The target is NrdH-redoxin from Actinomycetes: MSEEHEGVVMYWRPGCVFCMNLRLSLLFTRLRYTKRNIWRDKDAAAFVRSVADGNETVPTVTVAGHAMVNPSKRQLLDAVREYAPHLL

The starting binder is a nanobody: QVQLQESGGGLVQPGGSLRLSCAASGFTVYDAYMSWVRQAPGEGREWVSSISPYKGITYYADSVKGRFTIARDNVKNTLYLLMDSLKSDDTAVYYCARINFSEETIRDMYWGQGTQVTVSS

Here is the predicted structure of the unmutated complex.
Amino acid sequence: MSEEHEGVVMYWRPGCVFCMNLRLSLLFTRLRYTKRNIWRDKDAAAFVRSVADGNETVPTVTVAGHAMVNPSKRQLLDAVREYAPHLL
Amino acid sequence: QVQLQESGGGLVQPGGSLRLSCAASGFTVYDAYMSWVRQAPGEGREWVSSISPYKGITYYADSVKGRFTIARDNVKNTLYLLMDSLKSDDTAVYYCARINFSEETIRDMYWGQGTQVTVSS
């Protein structure tokens, strides 16, 4: 089973300030997630393009396969409560 | 040595204003991702605001948008948080932070000692 279908995945890149903001916000929670660097992972970049209107917009986060482009901490945690509550 | 020293906290009535300062040494705030983080009594820490290196693009948590302004003075090497329309929920210790991110984690975090902001009627 891939992490995409069971957990939380953040797609990010170096230098992304929105990614830094989200990572810092999540540091103060107990949420575990994995990160995929779209500059080093061509399949991750392709996935982001497929959910962000052809753009490599980051941060992009999936929760149990449900994609959100540039979510707030609140939106992300709401999605975890809805689609992957076992992670809370 | 990286050092951060916050000041400017105090007791203020609801609707009031304060300006927090964070004097930095050992690095240049212009080159850094700088943040304000706060911790209310009995609660975990909460991200408040960030400013990007170089271009100085500012970002705010939803709870403070429109009321708080992060700013920096590159000559004085100082970070500011201008707080307006203060509410009791803003009562917290406010920390200035320099955060270095790596690929998988936060490589280094530097915090000041914090400055207490108390909003009470």

The site is mostly helical, running through target residues Val17, Met20, Asn21, Arg23, Leu24, Ser25 and Leu27. Strands contribute Trp12 and Lys35, and loops add Pro14, Phe28 and Ser72. The nanobody meets this surface with its three binding loops, CDR1 to CDR3, and with part of its framework.

Residues are numbered sequentially along each chain, without an antibody numbering scheme. All the structures and outcomes here are computed, and none has been measured in an experiment. Each round makes one replacement in the parent, the best design up to that point, and is compared with it.

The first round changes isoleucine 99 to leucine in CDR3, and predicted binding is stronger. Ile99 rests against the target's Leu24, whereas Leu99 only grazes Leu24 and Leu27. The benefit may come from a wider resettling: binder Trp47 gains contact with target Ser25 and Phe28, and binder Ile57 with Val17, although binder Tyr33 gives up packing and a hydrogen bond. Leu99 is carried forward.

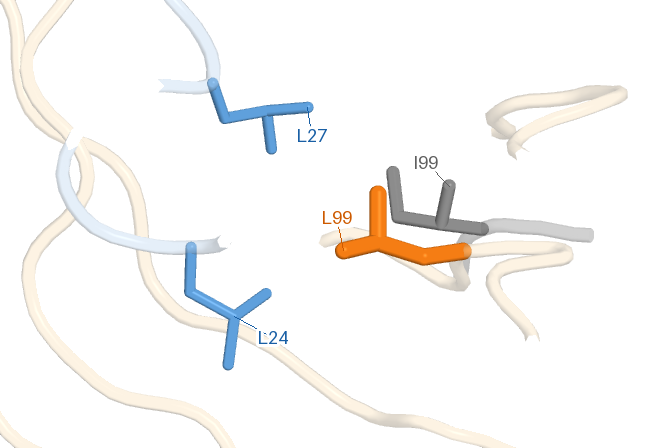
Isoleucine 99 (gray) to leucine (orange), with target Leu24 and Leu27 in blue and the old binder laid onto the new pose. The close-ups each come from a single predicted structure, whose polar contacts are dashed; the description keeps to bonds found in a majority of the models.

Next comes tyrosine 33 to phenylalanine in CDR1, and predicted affinity increases. In the parent, Tyr33 only brushes the target's Met20, while Phe33 packs against Leu24. With its side-chain hydrogen bond to target Asn21 already gone, the hydroxyl probably offers little, and a plain ring may suit this greasy patch better. Phe33 joins the parent.

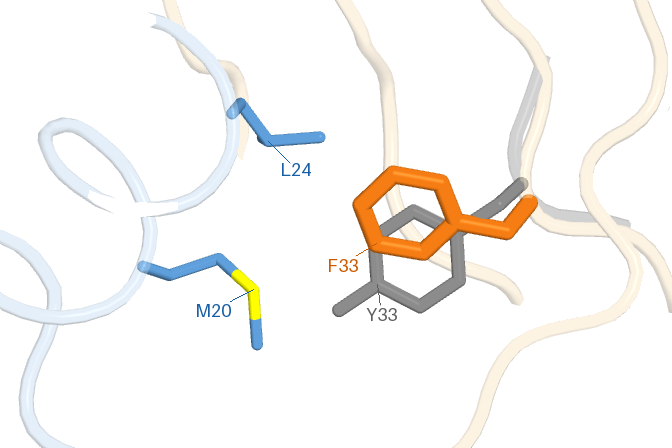
Tyrosine 33 to phenylalanine, with target Met20 and Leu24.

Changing phenylalanine 101 to aspartate in CDR3 is predicted to impair binding severely. Phe101 lies against the target's Met20 and Arg23, but the variant cannot be placed on the target reliably, so its contacts are unknown. Although an acid near an arginine looks appealing, burying a charge beside Met20 is probably costly. The parent stays.

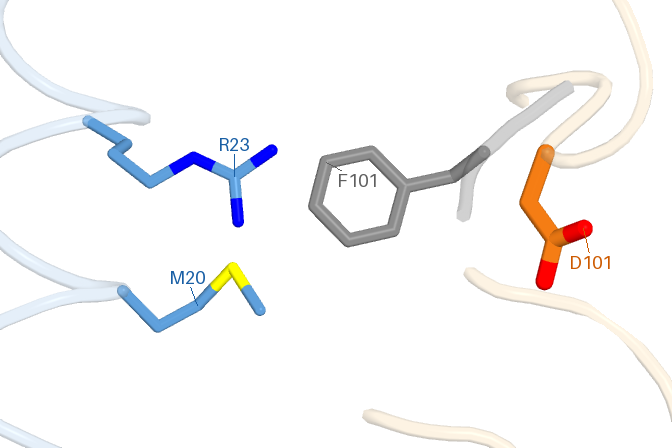
Phenylalanine 101 to aspartate, laid onto the parent's pose, with target Met20 and Arg23.

Round four takes serine 50 to methionine in CDR2, leaving predicted affinity about the same. Ser50 hardly reaches the target's Leu24, and the longer Met50 settles against both Met20 and Leu24. Elsewhere, binder Glu104 gains a salt bridge to target Arg23, but binder Phe33 loses Leu24 and binder Glu103 loses Trp12. The gains and losses may cancel, and Ser50 is retained.

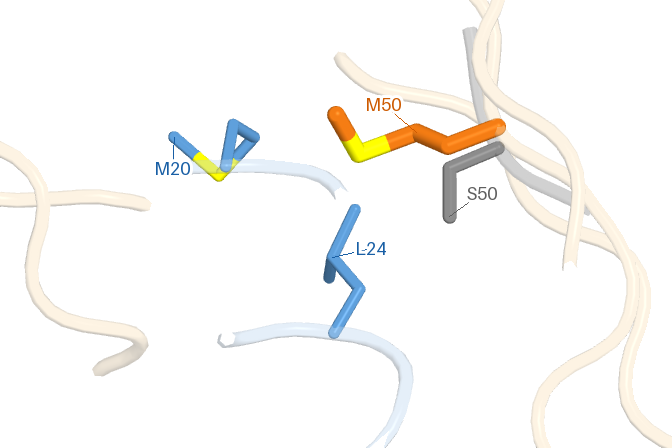
Serine 50 to methionine, beside target Met20 and Leu24.

With glutamate 104 to arginine in CDR3, predicted binding is essentially unchanged. Both residues make a backbone hydrogen bond to the target's Lys35. A main-chain contact can survive a change of side chain, which may be why even reversing the charge matters so little. The parent keeps Glu104.

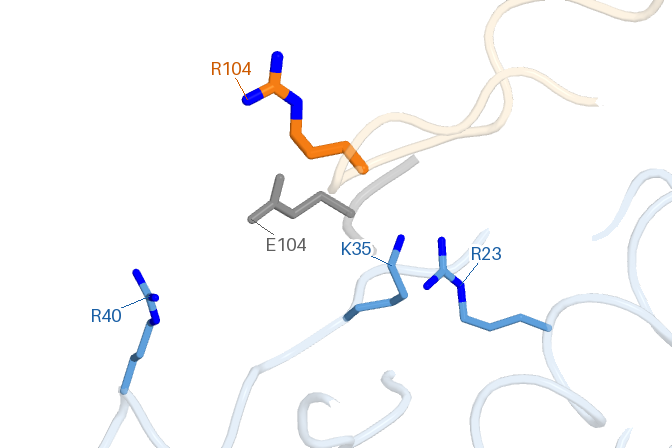
Glutamate 104 to arginine, with target Arg23, Lys35 and Arg40.

Round six changes phenylalanine 101 to valine, which is predicted to improve binding. Val101 keeps the contact with target Met20 and lets go of Arg23. Meanwhile binder Leu99 closes onto target Leu27, and binder Met109 comes away from Leu27 and Phe28. Taken with the aspartate result, this suggests that the position suits a compact nonpolar group and has no need of a ring. The Val101 variant becomes the parent.

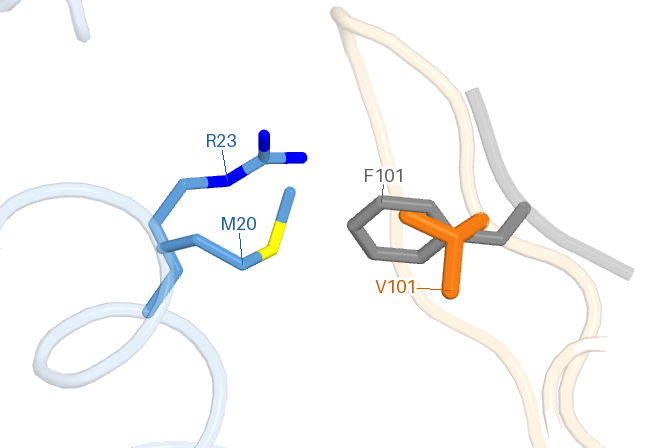
Phenylalanine 101 to valine, with target Met20 and Arg23.

In CDR2, the replacement of tyrosine 59 to isoleucine makes predicted binding weaker. Tyr59 spreads over the target's Val17, Met20, Asn21 and Leu24, while Ile59 reaches only Met20 and Asn21. Binder Leu99 also loses its hold on Leu27. A short, branched side chain apparently cannot cover the helix as the flat ring does, and Tyr59 stays.

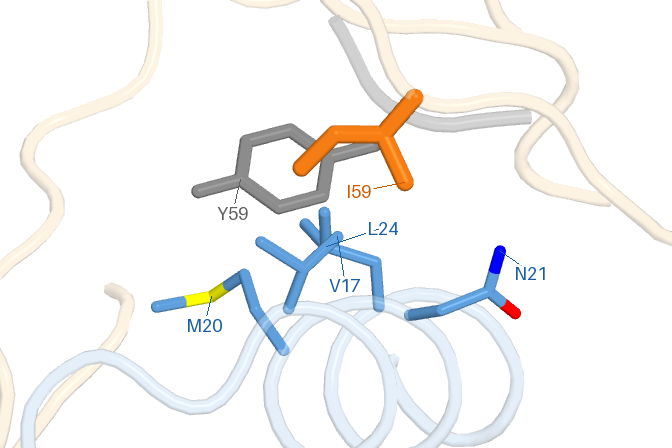
Tyrosine 59 to isoleucine, with target Val17, Met20, Asn21 and Leu24.

Round eight turns leucine 99 to serine, and predicted affinity decreases. Leu99 leans on the target's Leu27, but Ser99 makes no lasting contact. Further along CDR3, Ser102 loses its backbone hydrogen bond to target Arg23, and new contacts around target Trp12, Pro14 and Gly15 do not appear to compensate. Serine is probably too small and polar for this spot, and it is not kept.

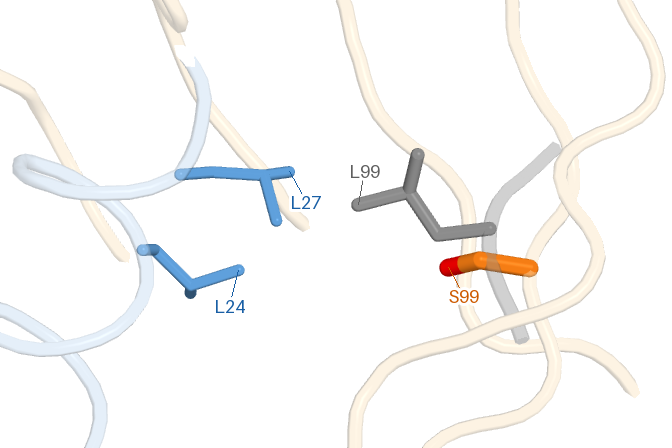
Leucine 99 to serine, near target Leu24 and Leu27.

Taking serine 102 to threonine in CDR3 has little effect on predicted binding. The backbone hydrogen bond to the target's Arg23 is present with either residue. Threonine's extra methyl group seems to be accommodated without adding anything useful, so the parent is unchanged.

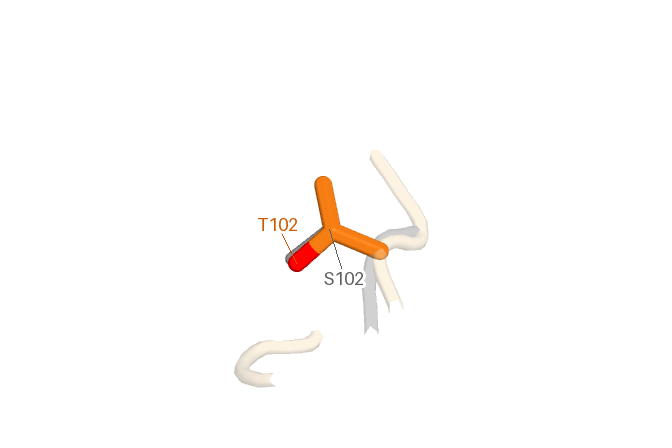
Serine 102 to threonine, with no target residue close enough to draw.

Next door, glutamate 103 to serine makes predicted binding far weaker. Glu103 lies against the target's Trp12 and makes backbone hydrogen bonds to Arg23 and Lys35. The variant has no dependable modelled position on the target. Since serine could in principle make the same backbone bonds, the long acidic side chain probably matters in its own right, perhaps by seating the loop at Trp12. Glu103 remains.

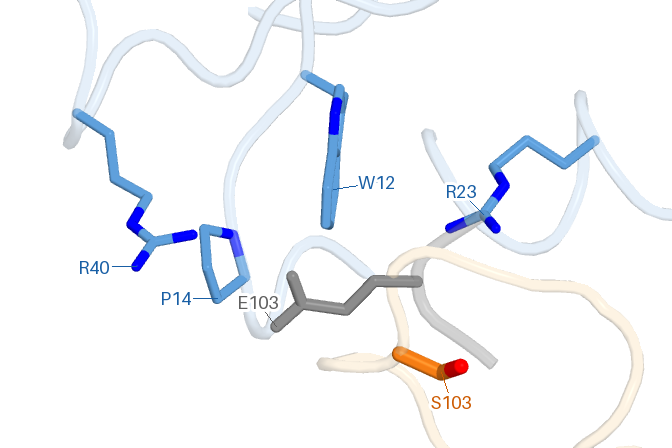
Glutamate 103 to serine, with target Trp12, Pro14, Arg23 and Arg40.

Round eleven changes isoleucine 106 to tryptophan in CDR3, and predicted affinity decreases sharply. Ile106 nestles among the target's Arg23, Leu24 and Leu27. Trp106 keeps Arg23 and Leu24 but misses Leu27, and binder Val101 comes off Met20. Binder Glu104 and Met109 pick up contacts, yet the bulky indole seems to disturb a closely fitted loop. The replacement is dropped.

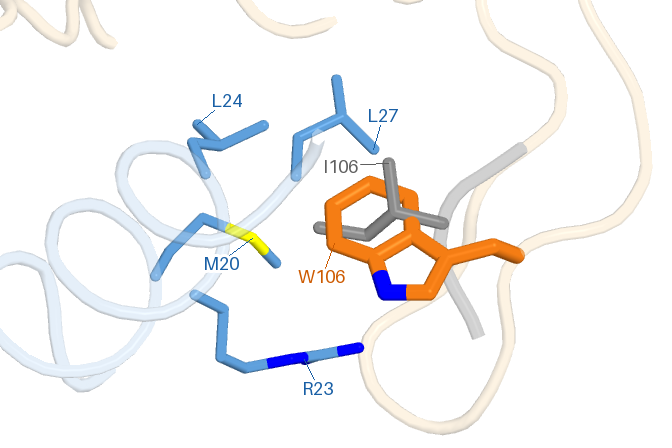
Isoleucine 106 to tryptophan, among target Met20, Arg23, Leu24 and Leu27.

Back in CDR1, phenylalanine 33 to glycine is predicted to impair binding greatly. The ring's contact with target Leu24 disappears, and Gly33 supplies nothing steady in its place. Binder Ile106 loses Leu24 too, although binder Glu104 gains Trp12. The ring may therefore support a hydrophobic cluster around Leu24, and glycine could also loosen the loop. Phe33 stays.

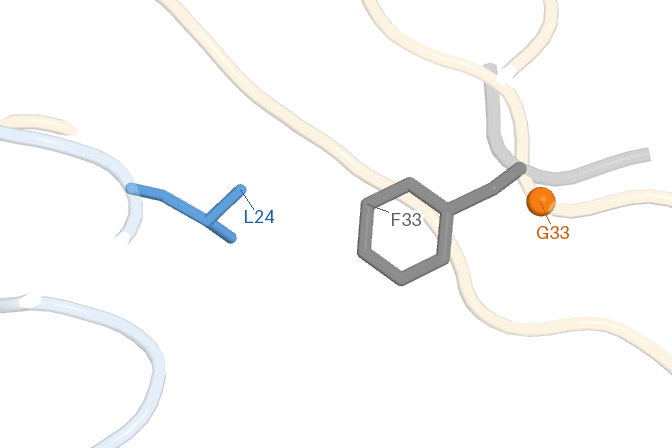
Phenylalanine 33 to glycine, with target Leu24.

When round thirteen changes serine 102 to methionine, predicted binding is much weaker. Ser102 offers a backbone hydrogen bond to the target's Arg23, and the variant's complex is too uncertain to show what becomes of it. Given that threonine is tolerated, this part of CDR3 may need a small side chain, a hydroxyl or both. The parent keeps its serine.

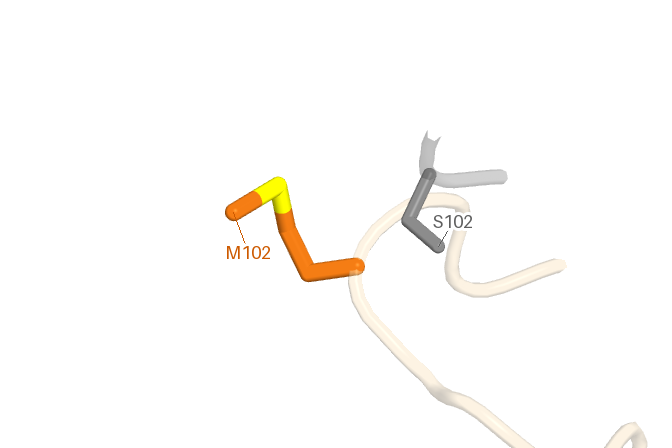
Serine 102 to methionine, laid onto the parent's pose, with no target residue near enough to show.

Changing the binder's threonine 28 to asparagine in CDR1 leaves predicted affinity about where it was. Neither residue is in regular contact with the target, so one small polar group simply stands in for another. The replacement is not carried forward.

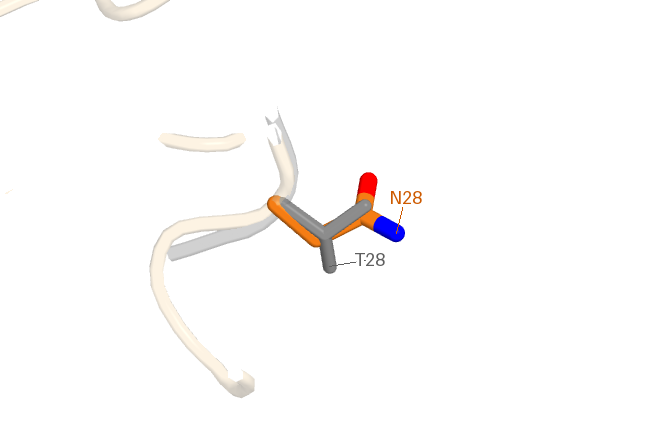
Threonine 28 to asparagine, with no target residue within drawing range.

At the same position, threonine 28 to proline makes no appreciable difference to predicted binding. Pro28, like Thr28, forms no persistent contact with the target. Proline restricts the backbone, so its acceptance suggests that the interface asks little of this part of CDR1. Thr28 remains in the parent.

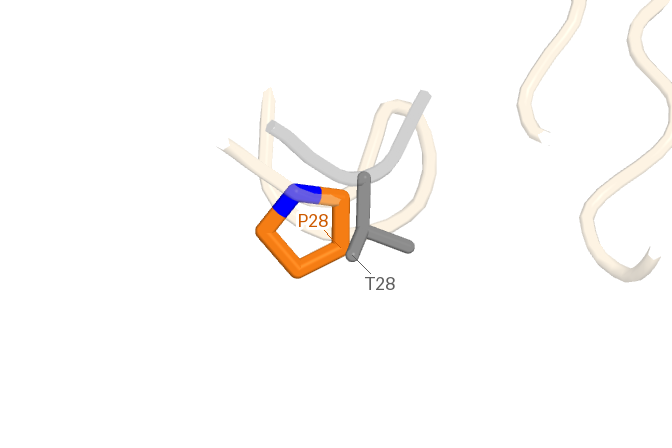
Threonine 28 to proline, with no target residue close enough to appear.

Round sixteen takes tyrosine 59 to tryptophan, and predicted affinity decreases steeply. Trp59 keeps the target's Val17 and Asn21 and adds Phe18, but abandons Met20 and Leu24. Binder Phe33 and Ser50 gain contacts, while binder Tyr60 loses its backbone hydrogen bond to target Asn21, and binder Trp47 and Leu99 lose Phe28 and Leu27, respectively. The larger ring seems to shift how the nanobody sits. Tyrosine, apparently a better fit than either isoleucine or tryptophan, is retained.

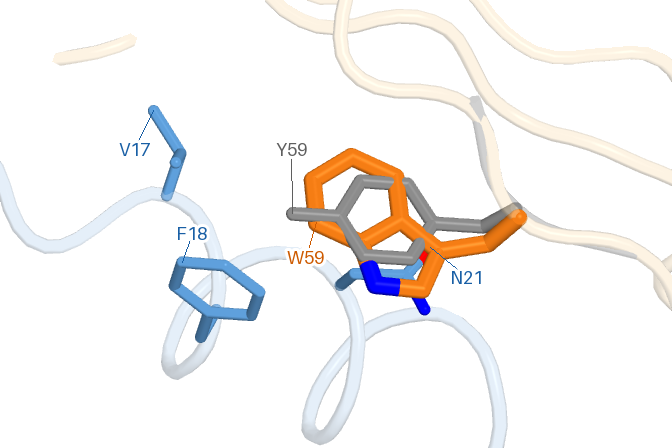
Tyrosine 59 to tryptophan, with target Val17, Phe18 and Asn21 and the old binder laid onto the new pose.

After a change of threonine 105 to asparagine in CDR3, predicted binding is much the same. Each residue only skims the target's Arg23, so there is probably little to gain or lose between these similar polar side chains. The parent stands.

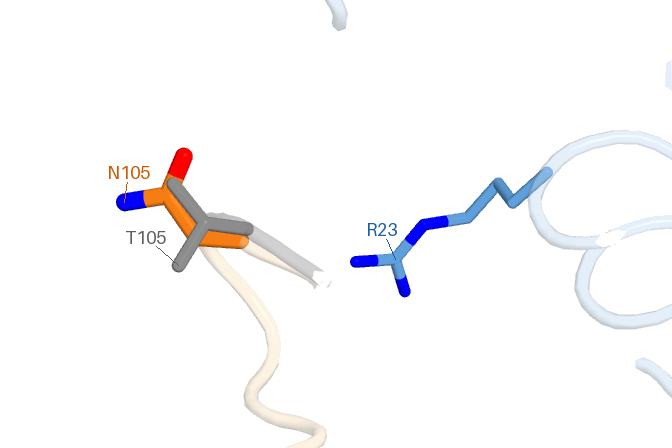
Threonine 105 to asparagine, with target Arg23.

In CDR2, serine 50 to tyrosine is predicted to impair binding heavily. Ser50 sits just within reach of the target's Leu24, and no trustworthy arrangement emerges for the variant, so contacts cannot explain the result. Flexible methionine was tolerated in an earlier parent, which suggests that the space cannot take a broad, rigid ring. Ser50 stays.

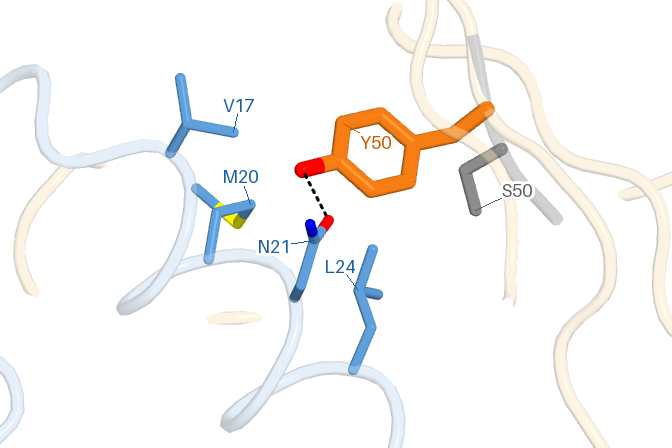
Serine 50 to tyrosine, with target Val17, Met20, Asn21 and Leu24.

Round nineteen changes leucine 99 to lysine, and predicted binding is weaker. Both side chains pack against the target's Leu27, so the contacts alone do not account for the difference. A likely cost is bringing a charged amine into nonpolar surroundings, consistent with the poor showing of polar serine here. Leu99 is kept.

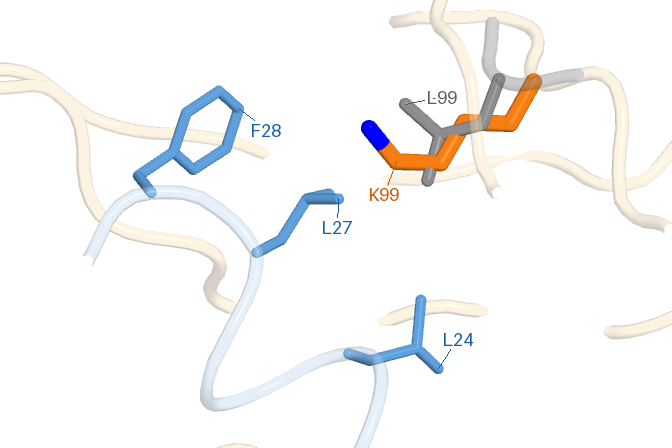
Leucine 99 to lysine, with target Leu24, Leu27 and Phe28.

The best design of the series is the parent established in round six: QVQLQESGGGLVQPGGSLRLSCAASGFTVYDAFMSWVRQAPGEGREWVSSISPYKGITYYADSVKGRFTIARDNVKNTLYLLMDSLKSDDTAVYYCARLNVSEETIRDMYWGQGTQVTVSS

It combines tyrosine 33 to phenylalanine, isoleucine 99 to leucine and phenylalanine 101 to valine. Its predicted binding is far stronger than that of the starting nanobody, and its interface is modelled with confidence.

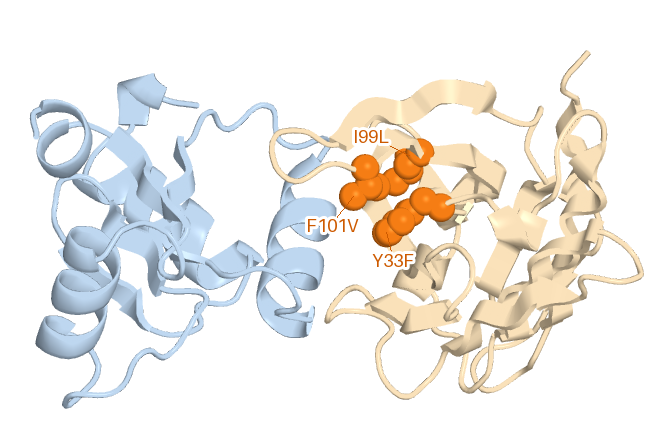
The whole final complex, with the target in pale blue, the binder in pale orange and the side chains that differ from the start as orange spheres.

Against this target, the predictions favor a closely fitted nonpolar surface over Met20, Leu24, Leu27 and Phe28. On the binder, that means phenylalanine at 33, leucine at 99, a compact valine at 101 and isoleucine at 106, with tyrosine at 59 lying across the helix. The framework completes the surface in the model, with Val37, Arg45, Trp47 and Trp111 gathered around target Phe28, though no round tests those positions.

The polar side of the modelled interface relies largely on backbone hydrogen bonds, from binder residues 102 to 104 to target Arg23 and Lys35, and from binder Tyr60 to Asn21. Here the predictions favor serine or threonine at 102 and glutamate at 103, against target Trp12. Binder positions 28, 104 and 105 accept the replacements tried without benefit, as position 50 accepts methionine.

The choices to avoid are charged or small polar residues at 99, an acid at 101, cutting back the side chains at 33, 59 or 103, and oversized residues such as tyrosine at 50, methionine at 102 and tryptophan at 59 or 106. Even on this greasy site, the predictions reward hydrophobic side chains only where their size and shape suit the position.